# Reading a nanobody interface with a CHAT domain

The target is a CHAT domain-containing protein from Bacteroidota, possibly a single domain of it. The binder is a 124-residue nanobody.

Target sequence: MAVKNTKTNYGVYIIESLRSNDFADGENLSAILELCKIDSIYSWADTIADFKRLIMDFKTSQFRYLHLSCHASNTGITINGEELSNADLQVILHGGLENKRVFMSACKGGNRDIASRIISTCKVLSLIGTPIDLPFEKSVLFWPSFYHLMNEIDQNKMTRSDIKENLKKCVELFGVPINYFSRISNSSRQIRRLKIRPDKPMDNRKLLVKLGII

Starting nanobody: QVQLVESGGGLVQAGGSLKVSCAASGRTVRTPVLAWFRQAPGKEREFVSGIRRSGRTAYADSVKGRFTISRDNTKNTVSLQMDSLKPEDTAVYYCAAAMIYIAGSYEPLFFPYWGQGTQVTVSS

The target's site combines a helix bearing Glu27, Ser30, Ala31 and Glu34 with a strand running from Ser40 to Trp44, followed by Asp46 in a loop. The nanobody's three binding loops share this surface. CDR1 lies over Tyr42, Trp44 and Asp46, CDR2 faces the helix, and CDR3 pairs its backbone with the strand while also reaching Glu34.

All structures and binding effects here come from computation and are not experimental measurements. Numbering is sequential along each chain, without an antibody scheme. Every changed residue is the nanobody's, and each variant is built on and compared with the running best, initially the starting design.

## CDR1 and its CDR2 neighbours

The first variant changes Arg30 to Lys and Pro32 to Leu in CDR1, and it ranks far worse. Originally, Arg30 rests against the target's Trp44 and Asp46, and Pro32 against Tyr42. The variant cannot be placed reliably, so its contacts are unknown. Lysine lacks arginine's flat end and leucine lacks proline's backbone restraint, so either change could be responsible.

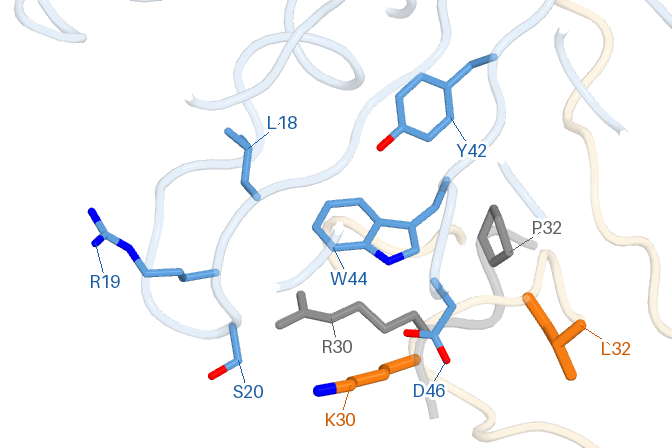
Arg30 to Lys and Pro32 to Leu near the target's Tyr42, Trp44 and Asp46, with old side chains gray, new ones orange and target residues blue. The close-ups each come from a single predicted structure, whose polar contacts are dashed; some don't hold up in repeat predictions, and the text doesn't count them.

Changing Arg27 to Ser in CDR1 has a neutral predicted effect. The arginine only grazes the target's Thr47, and serine makes no lasting contact, suggesting that this position contributes little. The starting design remains the running best.

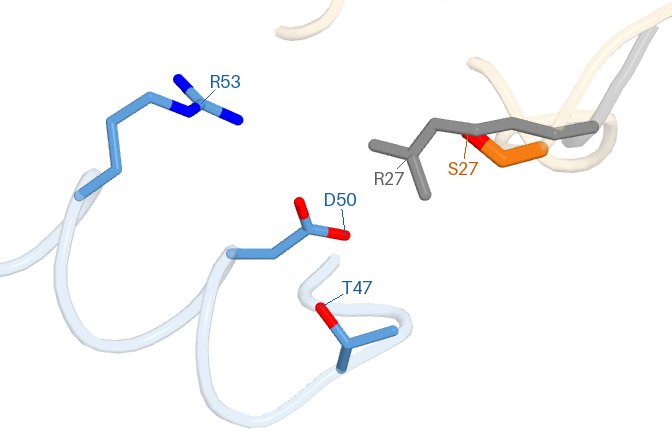
Arg27 to Ser beside the target's Thr47, Asp50 and Arg53.

With Arg27 to Asn and, in CDR2, Arg56 to Gly, the modelled interaction gets weaker. Neither new residue engages the target, so Arg56's hydrogen bond to Asn28 and contact with Ala31 disappear. The nanobody's Arg52 also shifts its salt bridge from Glu27 to Glu34, and Ser54 loses a hydrogen bond to Glu27. Since position 27 tolerates serine, the glycine is the likelier cause.

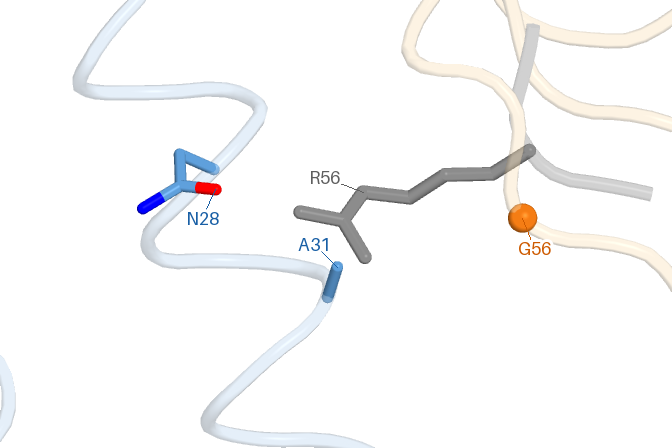
Arg56 to Gly beside the target's Asn28 and Ala31.

Pro32 to Phe, together with Arg52 to Glu in CDR2, is predicted to destabilize the complex greatly. In the running best, Arg52 forms a salt bridge with the target's Glu27 and a hydrogen bond with Ser30. No dependable arrangement emerges for the variant. Glutamate may be repelled by the acidic helix, and phenylalanine may crowd the target's Tyr42.

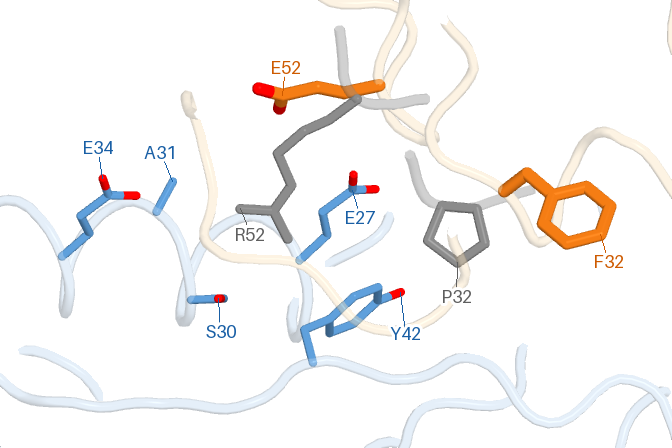
Arg52 to Glu and Pro32 to Phe with the target's Glu27, Ser30, Glu34 and Tyr42.

## CDR3 along the strand

A variant combining Arg27 to Val with Ile100 to Val in CDR3 ranks about level and is not kept. Val27 stays clear of the target, while Val100 touches the target's Ile41 as isoleucine does. The shorter branched side chain seems sufficient to preserve that hydrophobic contact.

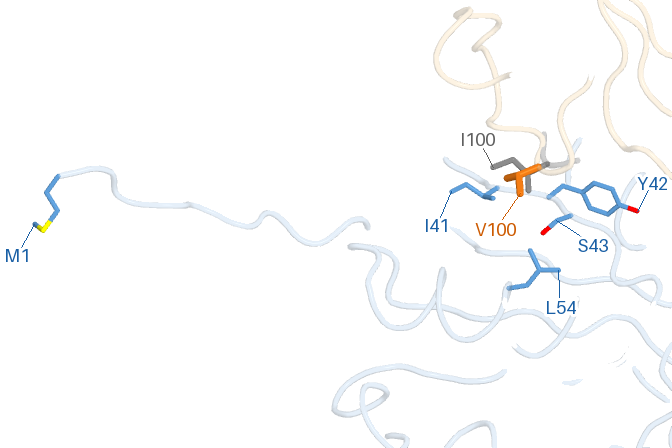
Ile100 to Val near the target's Ile41, Tyr42 and Ser43.

For Arg30 to Val with Tyr101 to Ser in CDR3, the predicted effect is strongly negative. Tyr101 ordinarily lies against the target's Glu34, hydrogen bonds to it, and pairs backbones with Tyr42. The variant's position is unresolved. Serine probably cannot match tyrosine's reach, but Arg30's contacts with Trp44 and Asp46 are also at stake.

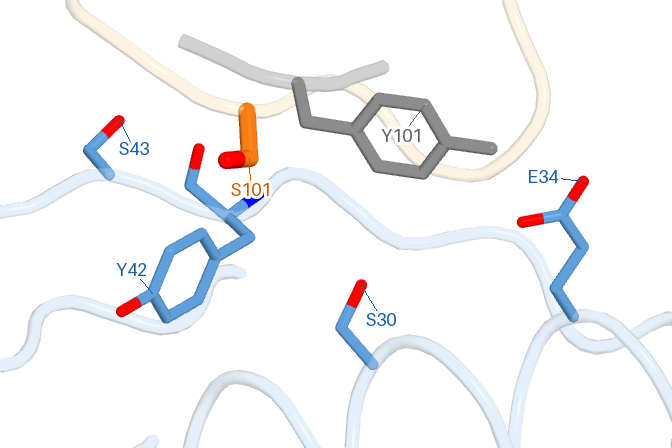
Tyr101 to Ser, laid onto the earlier design's pose, with the target's Ser30, Glu34 and Tyr42.

## Around the acidic helix

Arg52 to Phe, paired with Phe110 to Val in CDR3, is predicted to stabilize the complex. Phe52 lies against the target's Glu27, giving up arginine's salt bridge and its hydrogen bond to Ser30. The nanobody's Arg56 lets go of Asn28 and now bridges to Glu34. Position 110 goes from brushing the target's Met1 to making no regular contact.

A ring may suit the nonpolar stem of Glu27, although the two changes are not separated. Both enter the running best.

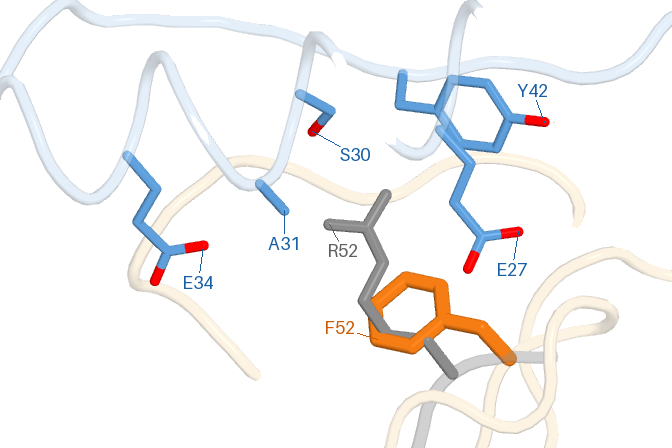
Arg52 to Phe among the target's Glu27, Ser30, Ala31 and Glu34.

When Arg56 to Trp accompanies Gly104 to Leu in CDR3, the modelled interaction gets much weaker. The running best holds the target's Glu34 through both Arg56's salt bridge and Gly104's backbone. The variant yields no trustworthy structure. Tryptophan removes the charge, and leucine may not fit where glycine does.

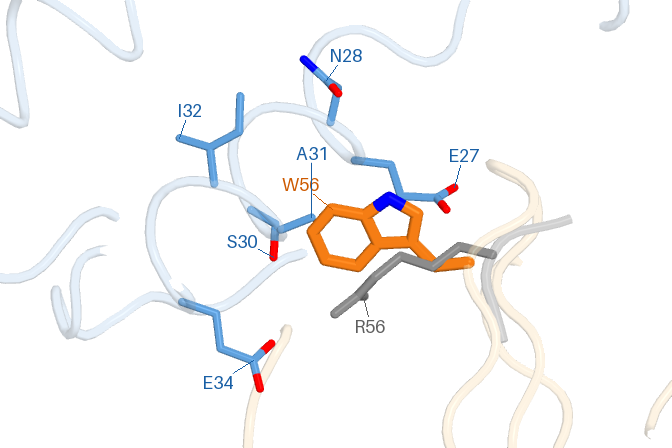
Arg56 to Trp, laid onto the earlier design's pose, near the target's Ala31 and Glu34.

Two CDR2 changes, Arg53 to Lys and Arg56 to Asp, give a variant that ranks far worse. Beforehand, the nanobody's Arg53 leans on the target's Trp44 and Arg56 pairs with Glu34. The new contacts cannot be established, but aspartate would plausibly turn that attraction into repulsion. Lysine's share is unknown.

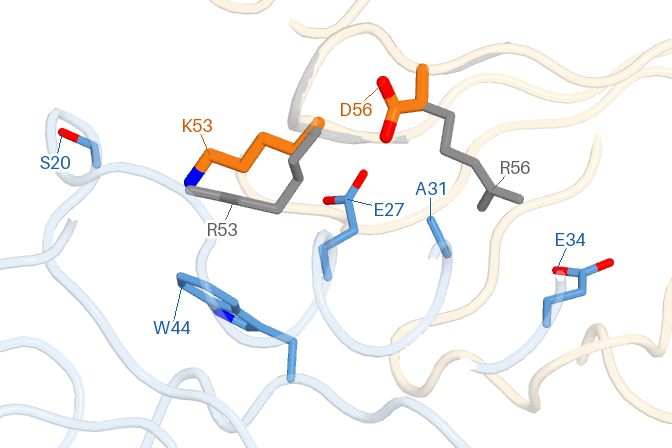
Arg53 to Lys and Arg56 to Asp, laid onto the earlier design's pose, with the target's Glu27, Glu34 and Trp44.

Within CDR3, Tyr101 to Trp plus Ser105 to Gly has a large negative predicted effect. Tyr101 links the target's Glu34 and Tyr42, whereas Ser105 has no regular partner. The variant's placement is uncertain. Tryptophan is bulkier and lacks tyrosine's hydroxyl, while glycine could loosen the loop.

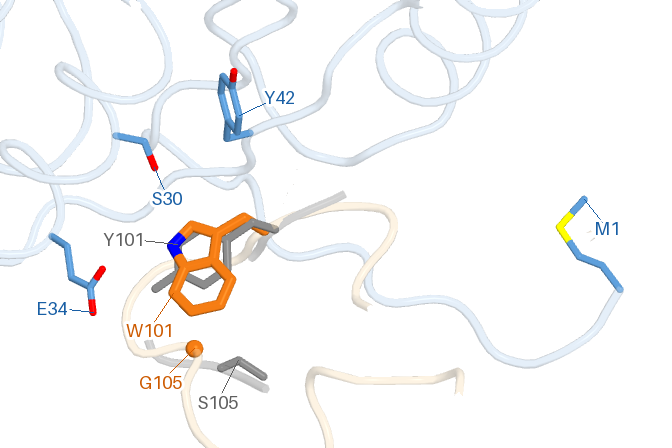
Tyr101 to Trp and Ser105 to Gly with the target's Ser30, Glu34 and Tyr42.

Combining Pro32 to Phe with Ser54 to Asn in CDR2 is predicted to destabilize the complex severely. In the running best, Pro32 sits against the target's Tyr42 and Trp44, and Ser54 hydrogen bonds to Glu27. No reliable binding geometry is found. Asparagine may misplace that bond, though Phe32 also appears in an earlier unfavourable pair.

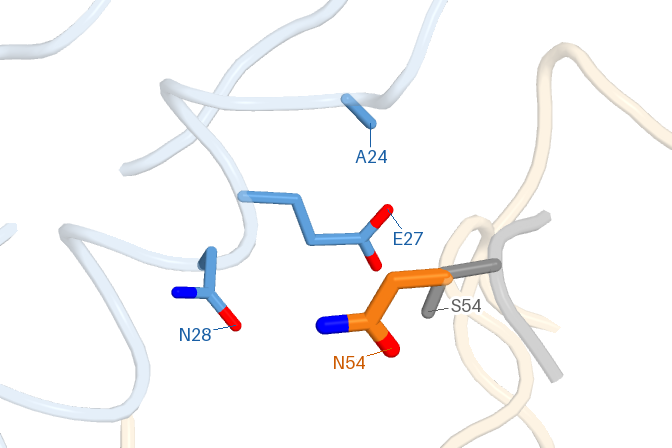
Ser54 to Asn near the target's Ala24, Glu27 and Asn28.

Changing the nanobody's Arg53 to Trp on its own makes the modelled interaction stronger. Position 53 trades its contact with the target's Trp44 for a backbone hydrogen bond to Glu27, and the nanobody's Arg30 moves from Asp46 to Trp44. The nanobody's Arg27 loses a salt bridge with Asp50, but also escapes the like charge of the target's own Arg53.

The benefit may come from this resettling of the loops more than from any direct contact by the ring. Trp53 joins the running best.

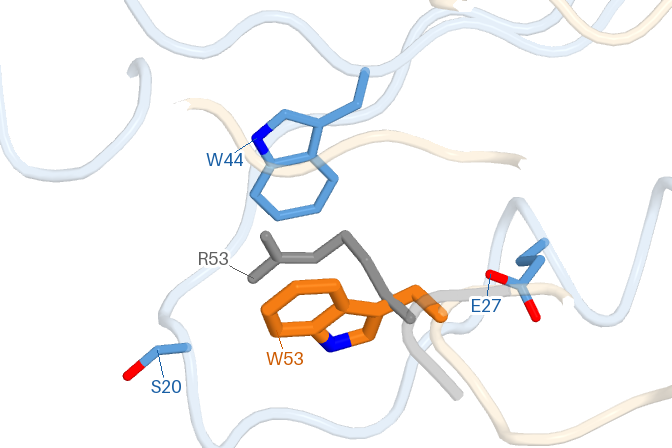
The nanobody's Arg53 to Trp with the target's Ser20, Glu27 and Trp44.

Phe52 to Tyr with Ser105 to Asn ranks far worse. Phe52 contacts the target's Glu27 and Ser105 has no consistent partner, but the variant cannot be positioned with confidence. The added hydroxyl may fit poorly, or Ser105 may help shape CDR3. The contacts do not settle it.

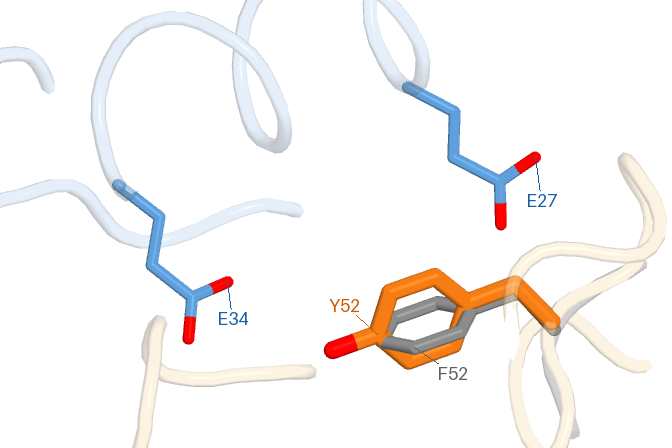
Phe52 to Tyr beside the target's Glu27 and Glu34.

## The strand and its flanks

Met99 to Glu in CDR3 leaves the modelled interaction essentially unchanged and is not carried forward. Methionine only skims the target's Tyr42, Ser43 and Trp44. Glutamate forms a salt bridge with the target's Arg53, and the nanobody's Arg30 gains a backbone hydrogen bond to Asp46. The cost of taking charges out of water may cancel these gains.

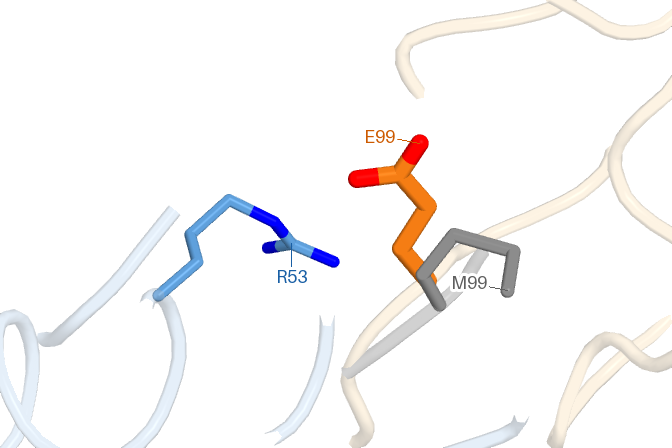
Met99 to Glu with the target's Arg53.

Pro32 to Leu with Phe52 to Arg is predicted to destabilize the complex substantially. Arg52 forms salt bridges with the target's Glu27 and Glu34, but Leu32 loses proline's contact with Tyr42. The nanobody's Thr31 moves against Trp44 and Asp46, and its Arg27 regains Asp50. Meanwhile, Trp53 loses its bond to Glu27 and Arg56 its bridge to Glu34. The new charge pairs apparently cannot make up for the disturbed fit.

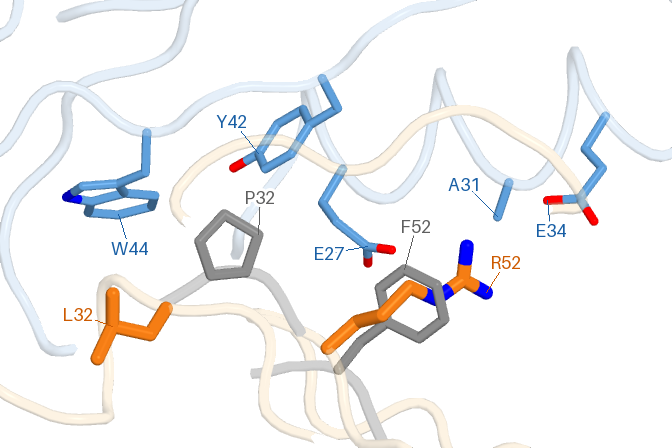
Phe52 to Arg and Pro32 to Leu with the target's Glu27, Glu34, Tyr42 and Trp44.

For Ile100 to Gln and Val110 to Thr, both in CDR3, the predicted effect is positive. Ile100 by now touches the strand only lightly. Gln100 settles against the target's Ile41 and Ser43 and hydrogen bonds to Tyr13 and Ser43, while position 110 stays off the target. Glutamine's nonpolar stem and polar tip probably suit this mixed patch, though its effect is not isolated. Both changes are kept.

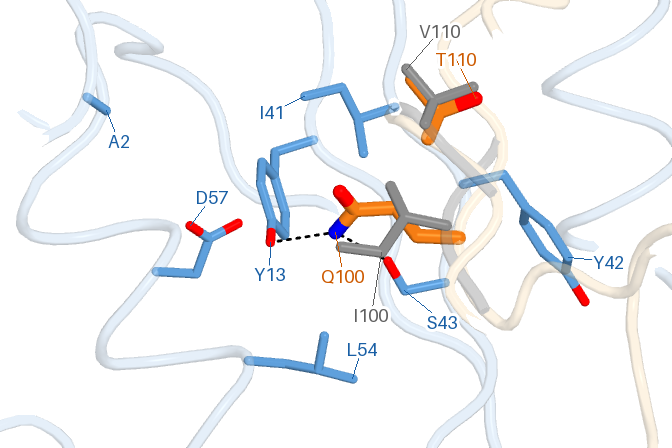
Ile100 to Gln and Val110 to Thr with the target's Tyr13, Ile41 and Ser43.

## What the target wants

The best design overall carries Arg52 to Phe, Arg53 to Trp, Ile100 to Gln and Phe110 to Thr. It ranks far better than the start, and its interface is predicted with confidence.

Final nanobody: QVQLVESGGGLVQAGGSLKVSCAASGRTVRTPVLAWFRQAPGKEREFVSGIFWSGRTAYADSVKGRFTISRDNTKNTVSLQMDSLKPEDTAVYYCAAAMQYIAGSYEPLTFPYWGQGTQVTVSS

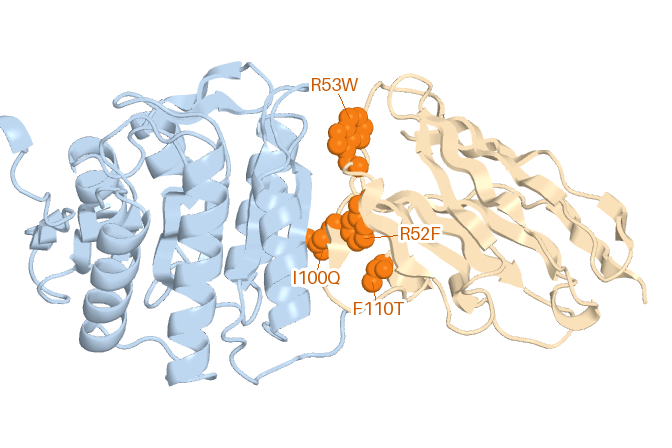
The whole final complex, with the target pale blue, the nanobody pale orange and side chains that differ from the start as orange spheres.

At the target's helix, the predictions favor the nanobody's aromatic Phe52 and Trp53 with a small, polar Ser54 around Glu27. Its positively charged Arg56, Tyr101 and the backbone of Gly104 hold Glu34.

Along the target's strand, they favor backbone pairing through the nanobody's Tyr101 and Ala103, hydrophobic Ile102 against Ile41, and an amide at position 100 reaching Tyr13 and Ser43. In CDR1, compact Pro32 and long Arg30 cover the target's Tyr42 and Trp44, while nanobody position 27 is permissive.

The predictions argue against acidic residues facing the helix, replacing Pro32, Arg56 or Tyr101, and assuming that extra salt bridges or changes to noncontacting Ser105 are harmless. These cautions rest on paired changes, so the blame on any single position remains an inference.